Student: The target is a HypC/HybG/HupF family hydrogenase formation chaperone from Archaeoglobi: MCWGVPAVVREIEGEFAEIDYGDGVPRKVIIGIAEERLKRGDLVIVHAGVVISKLSYEDASKTAEMLRDIAATAGEASELLEHYERILRLSNDLGDRE

The starting design is an 84-residue minibinder: SKSLRELLEEAPESKEAVFEFLKALEEKFKEKGLFENPNYALTFKLIASILIDVYKKKGEEKLREVIKIMKKYIREFIEKILNQ

Backbone model:
Amino acid sequence: MCWGVPAVVREIEGEFAEIDYGDGVPRKVIIGIAEERLKRGDLVIVHAGVVISKLSYEDASKTAEMLRDIAATAGEASELLEHYERILRLSNDLGDRE
Amino acid sequence: SKSLRELLEEAPESKEAVFEFLKALEEKFKEKGLFENPNYALTFKLIASILIDVYKKKGEEKLREVIKIMKKYIREFIEKILNQ
């Protein structure tokens, strides 16, 4: 089973995308989904240098909500929560430009 | 065998119950073809990773509390899948 990692689209050029995992470092990946148009600010799932799916902002937000509830209950924040919060914030910032 | 909803109503209370829960959840995901969707595969990975991490760091009592939260999220997720 292939596991992907959520990221944010910064730029699109042809069959390539520049994505950001929320750390401010853009990385070039191949767009592996043919029927979904990607744009700046979109959330995606990346595996092995390939965008393999689009991830809805709503779904990512619900995951972050769950992770926040878990962090409050467990008494500590997790790297997963920090990752989701960064990509959601970046998605909002980039999506406001178009 | 149990439906995804029935599986979610059970709360693991021990280390062994967590493994049995994850195995049952994995089997149900396979049965319904859910691993073919990268979003659903990611959901399963998140569930497994969180449960294992909490078990290692916080013990069984905290794990049960976390499982209640996760079951709410999983239930909403499953209802979304079934209504599409």

How does it sit?

Tutor: Every structure here is predicted, and every binding change is a computational judgment rather than a measurement. Binder helix 3 lays L42 against target P6 and I45, L46 against target L80 and Y84, and I50 against target L67 and I70. Helix 4 brings V66 and I69 onto target I70, and Y73 onto target K62 and M66. Residues belong to the binder unless called the target's.

Student: The first trial is P38→N with A41→Y. What happens?

Tutor: It is predicted to impair binding greatly. P38 rests on target I52 and S53, whereas neither new residue finds a steady partner, and N39 loses its hydrogen bond to target S53. Either replacement could unsettle this end of helix 3.

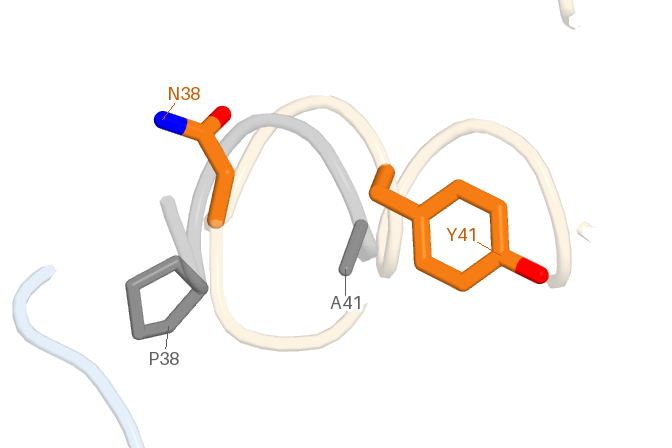
P38→N and A41→Y appear with the old binder laid onto the new pose, old side chains gray and new ones orange, and no target residue (blue in other close-ups) near enough to draw. In every panel, a dashed line is a polar contact in that particular model; the discussion ignores those that don't recur across predictions.

Student: And F35→W with L46→Y?

Tutor: A large impairment of binding is predicted. Loop position 35 lets go of target M1, and Y46 keeps target L80 but loses target Y84. The larger rings may fit poorly.

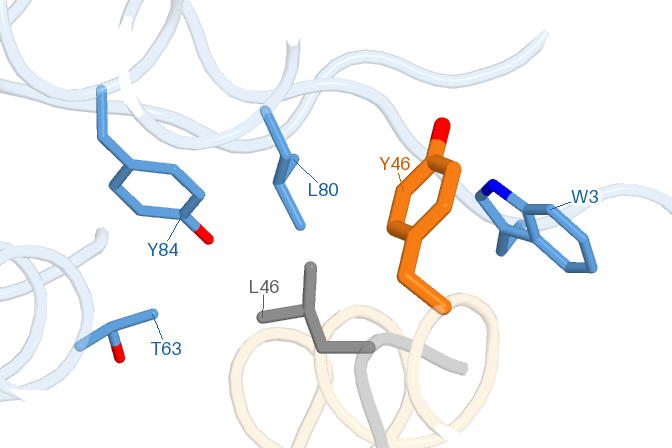
L46→Y is shown with target W3, T63, L80 and Y84.

Student: What about A41→D with L42→W?

Tutor: They are predicted to impair binding. W42 reaches more of the target and hydrogen-bonds to its Y84, but D41 has no steady partner and F35 leaves target M1. Extra contacts at one position need not mean a better interface.

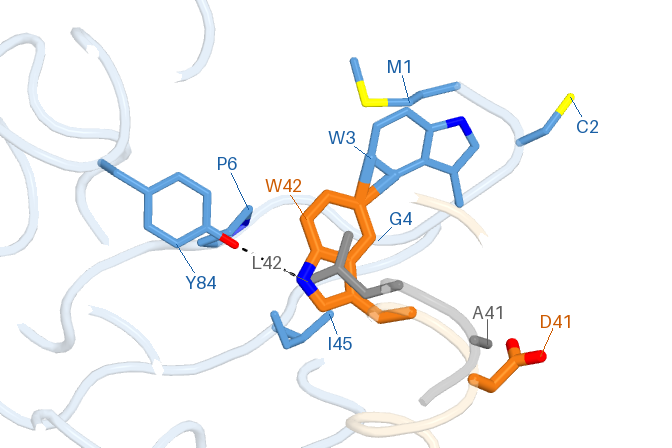
L42→W and A41→D appear with target W3, P6, I45 and Y84.

Student: How do I50→L, E65→L and I69→L fare?

Tutor: Predicted binding is severely impaired. Positions 50 and 69 both lose target I70, while position 65 keeps target T73. Leucine is about as hydrophobic as isoleucine, so side-chain shape probably matters here.

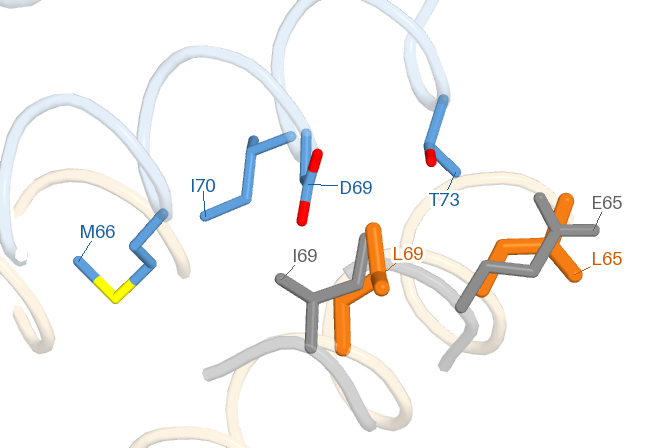
I69→L and E65→L are drawn with target M66, D69, I70 and T73.

Student: What about Y55→F, L63→G and Y73→F?

Tutor: This trial is predicted to improve binding, and becomes the reference, the design that later replacements build on and are compared with. F73 keeps target K62 and M66 and adds target T63, so shedding the hydroxyl may let the ring settle closer. Positions 55 and 63 have no steady target contact, but packing changes elsewhere too, so the credit cannot be assigned.

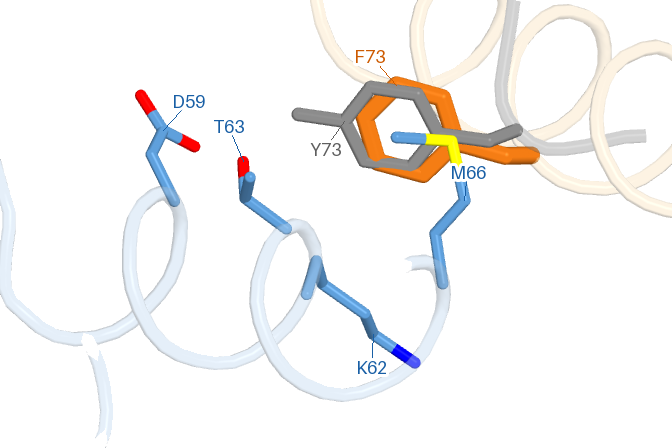
Y73→F is shown with target D59, K62, T63 and M66.

Student: And K45→Q with V66→M?

Tutor: That pair is predicted to impair binding sharply. Q45 retains target W3, but M66 meets target A74 and E76 instead of target I70. The binder shifts, and I50 also loses target I70. Methionine may be too long for the valine's place.

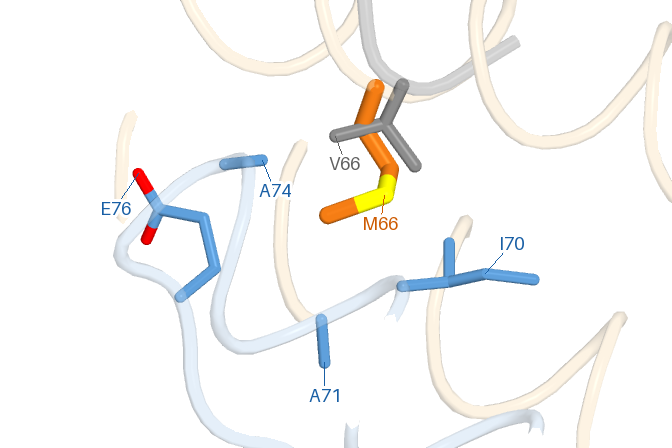
V66→M appears with target I70, A74 and E76, the old binder laid onto the new pose.

Student: What do T43→N and L82→E do?

Tutor: They are predicted to improve binding, and both join the reference. T43 has no steady partner, whereas N43 hydrogen-bonds to target T63, plausibly because its amide reaches farther. Position 82 stays off the interface, though it could contribute indirectly.

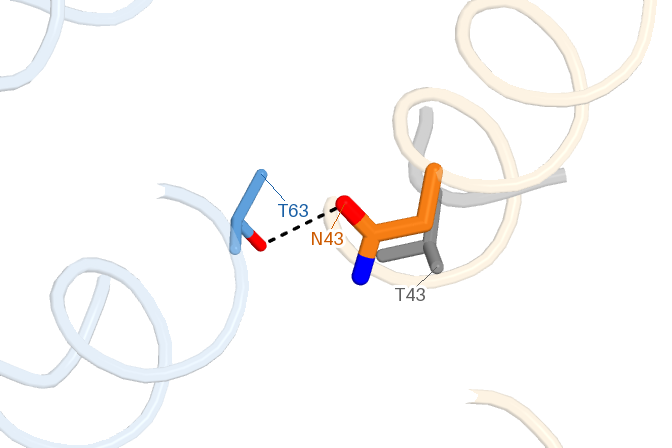
T43→N is drawn with target T63.

Student: How about K30→I, N43→Y and I50→H?

Tutor: Binding is predicted to be impaired. The hydrogen bond to target T63 disappears, and H50 only grazes target I70, where isoleucine nestles among target I70, A77 and L80. Either loss could matter; position 30 lies outside the interface.

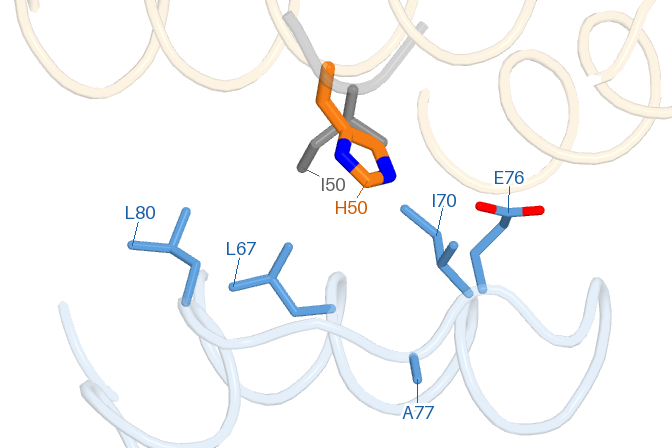
I50→H appears with target L67, I70, A77 and L80.

Student: And F35→A with N39→G?

Tutor: These are predicted to impair binding greatly. The smaller residues give up target M1 and L55, the binder moves, and N43 loses its hydrogen bond. Glycine may also loosen helix 3.

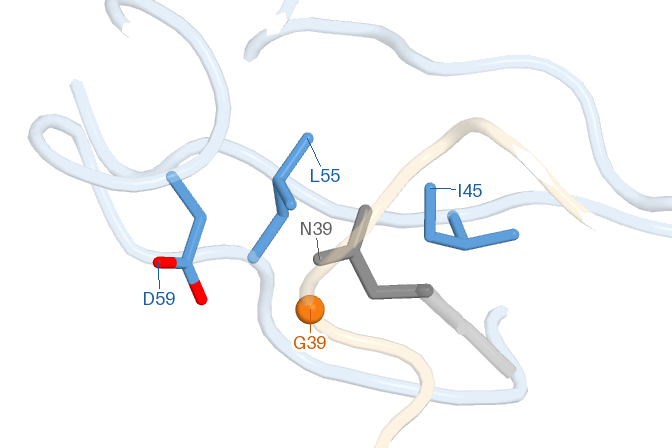
N39→G is shown with target I45, L55 and D59.

Student: What comes of V18→A with L46→I?

Tutor: An improvement in binding is predicted, making this the reference. I46 touches target L80 and Y84 just as leucine does, position 18 has no steady target contact, and some packing elsewhere is lost. The contacts do not explain this gain.

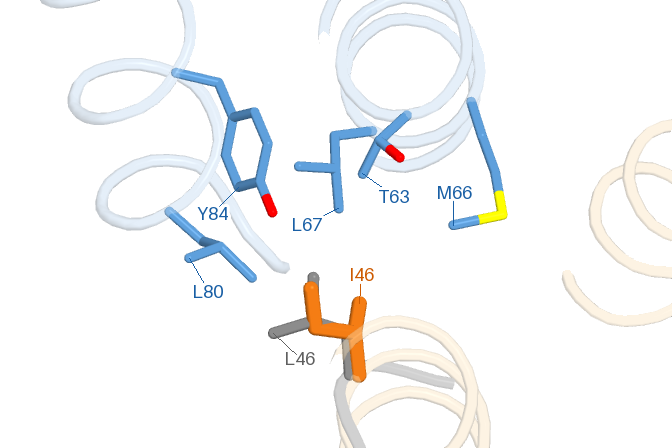
L46→I appears with target M66, L67, L80 and Y84.

Student: What about I50→Q with V66→L?

Tutor: Together they are predicted to impair binding severely. Both positions still touch target I70, but I46 loses target Y84. A polar amide probably suits this hydrophobic patch poorly, and leucine may crowd it.

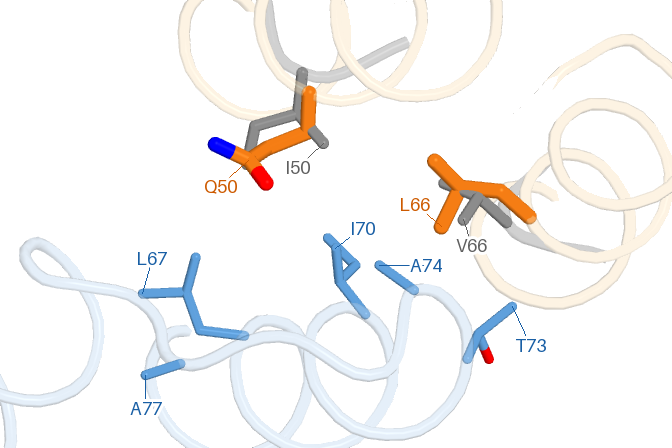
I50→Q and V66→L are drawn with target L67, I70, A74 and A77.

Student: And I46→W with I50→N?

Tutor: Predicted binding is greatly impaired. W46 loses target Y84, and N50 merely brushes target L67 and I70, giving up isoleucine's hold on target I70 and A77. Bulk at 46 and polarity at 50 are both plausible causes.

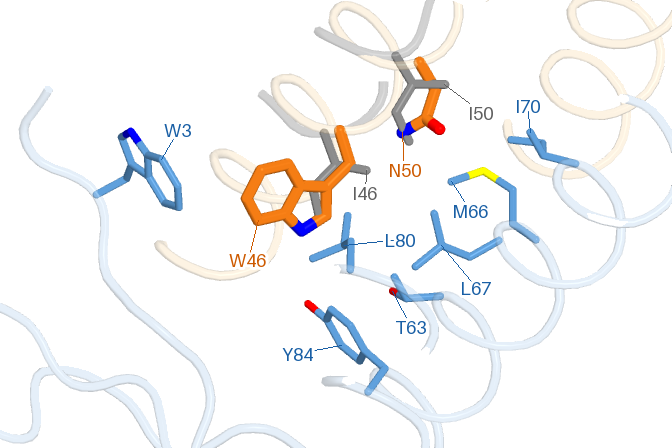
I46→W and I50→N appear with target L67, I70, L80 and Y84.

Student: How do K58→L, F73→L and E76→L fare?

Tutor: They are predicted to impair binding. Position 58 moves from target E76 to target A74. Target K62 loses both the F73 ring and its salt bridge with binder E76, and contact with uncharged L76 may be a poor substitute.

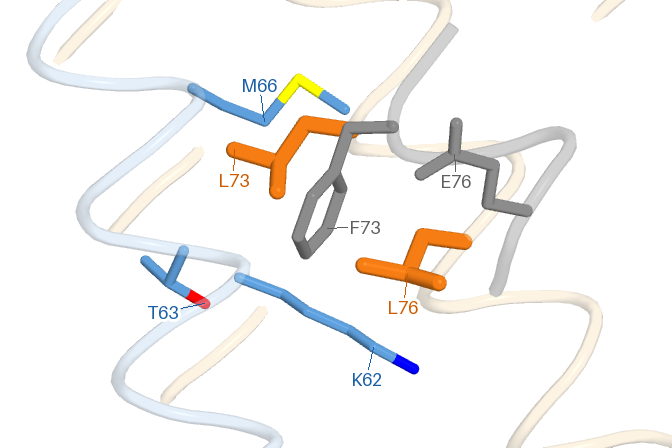
F73→L and E76→L are shown with target K62, T63 and M66.

Student: What about K57→Y, K62→F and V66→N in the binder?

Tutor: This trial is predicted to impair binding heavily. The variant cannot be placed reliably, so its contacts are unknown. In the reference, binder K62 hydrogen-bonds to the backbone of target T73 and V66 touches target I70, roles that phenylalanine and asparagine seem ill suited to fill.

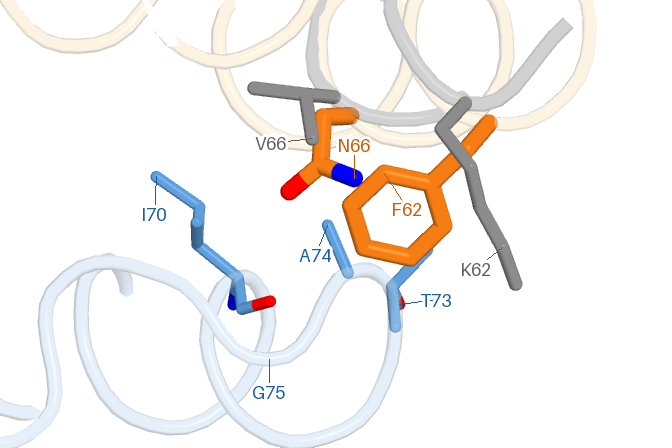
K62→F and V66→N appear with target I70, T73 and A74, the variant laid onto the earlier design's pose.

Student: And A41→L, K58→R and I69→Y?

Tutor: A large impairment of binding is predicted, with no dependable arrangement of the complex. In the reference, A41 touches target M1, K58 meets target E76, and I69 fits among target D69, I70 and T73. Larger side chains may not fit these places.

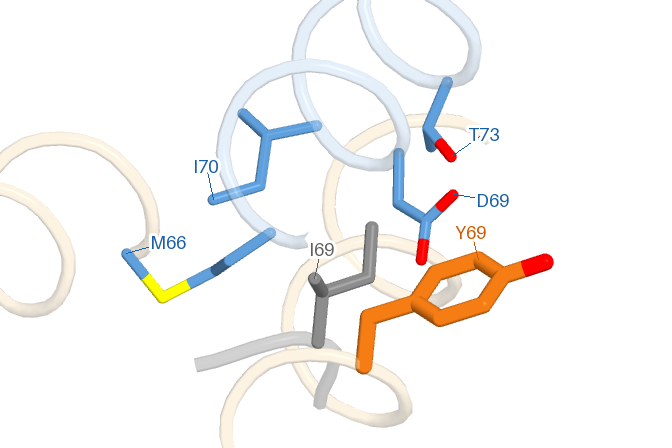
I69→Y is drawn with target M66, D69, I70 and T73.

Student: What do I50→M, I69→F and F73→R do?

Tutor: They are predicted to impair binding greatly, and the binder's placement is uncertain. Both isoleucines touching target I70 change along with the ring on target M66, which may disrupt the central hydrophobic packing.

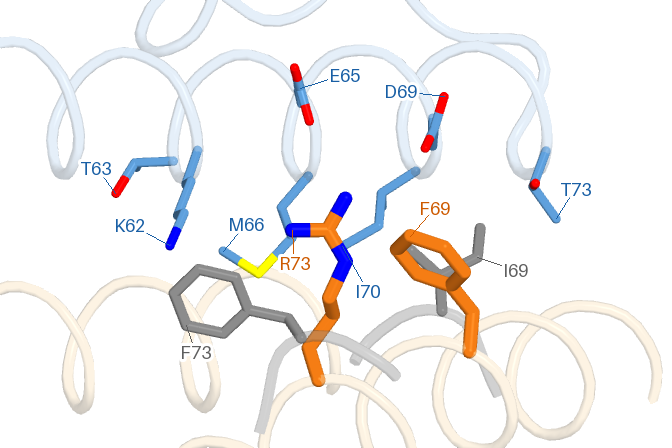
I69→F and F73→R appear with target K62, M66, I70 and T73.

Student: How about K58→Y with I69→V?

Tutor: The pair is predicted to impair binding. Position 58 trades target E76 for target A74, V69 loses target T73, and I50 parts from target I70 and A77. Valine may be too short here.

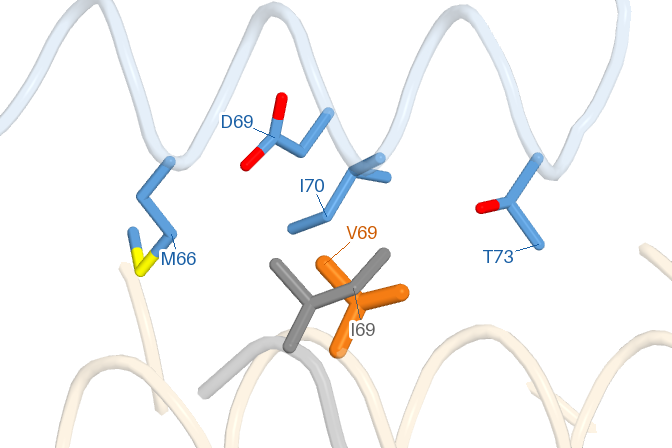
I69→V is shown with target M66, D69, I70 and T73.

Student: And L42→M, F73→R and K80→R?

Tutor: Binding is predicted to be impaired. M42 adds target I45 and R73 pairs with target E65, but the salt bridges from K80 to target D59 and from binder E76 to target K62 vanish. R80 sits near target K62, where the positive charges may repel.

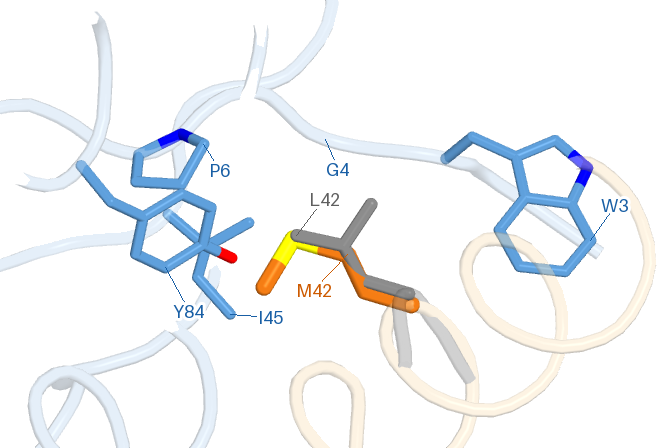
L42→M appears with target W3, P6, I45 and Y84.

Student: Which design is best overall?

Tutor: The one carrying V18→A, T43→N, L46→I, Y55→F, L63→G, Y73→F and L82→E, which together are predicted to improve binding greatly over the start: SKSLRELLEEAPESKEAAFEFLKALEEKFKEKGLFENPNYALNFKIIASILIDVFKKKGEEKGREVIKIMKKFIREFIEKIENQ

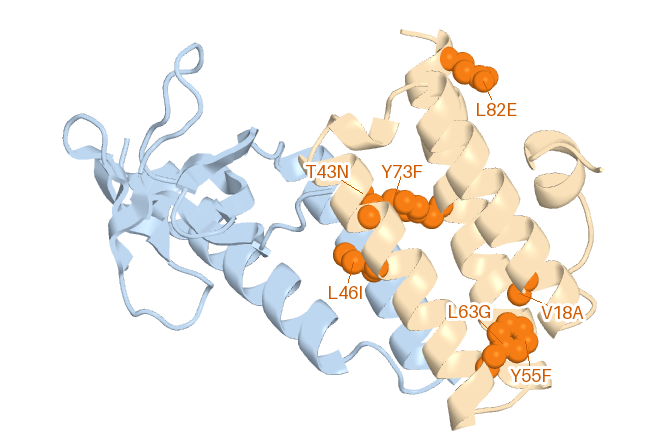
The final complex shows the target in pale blue and the binder in pale orange, with side chains that differ from the start as orange spheres.

Student: So what does this target want from a binder?

Tutor: The predictions favor closely fitted hydrophobic side chains: I50, V66 and I69 around target I70, I46 against target L80 and Y84, and F73 over target K62 and M66. At one edge, they favor keeping F35, P38, N39 and L42, with a small residue at 41. Polar support comes from N43 bonding to target T63, binder K62 bonding to the backbone of target T73, and binder E76 and K80 pairing with target K62 and D59.

They disfavor designs with polar residues at 50, reshaped side chains around target I70, large aromatics at 46, or broken salt bridges along helix 4. Since every trial combines replacements, these preferences for individual positions remain inferences.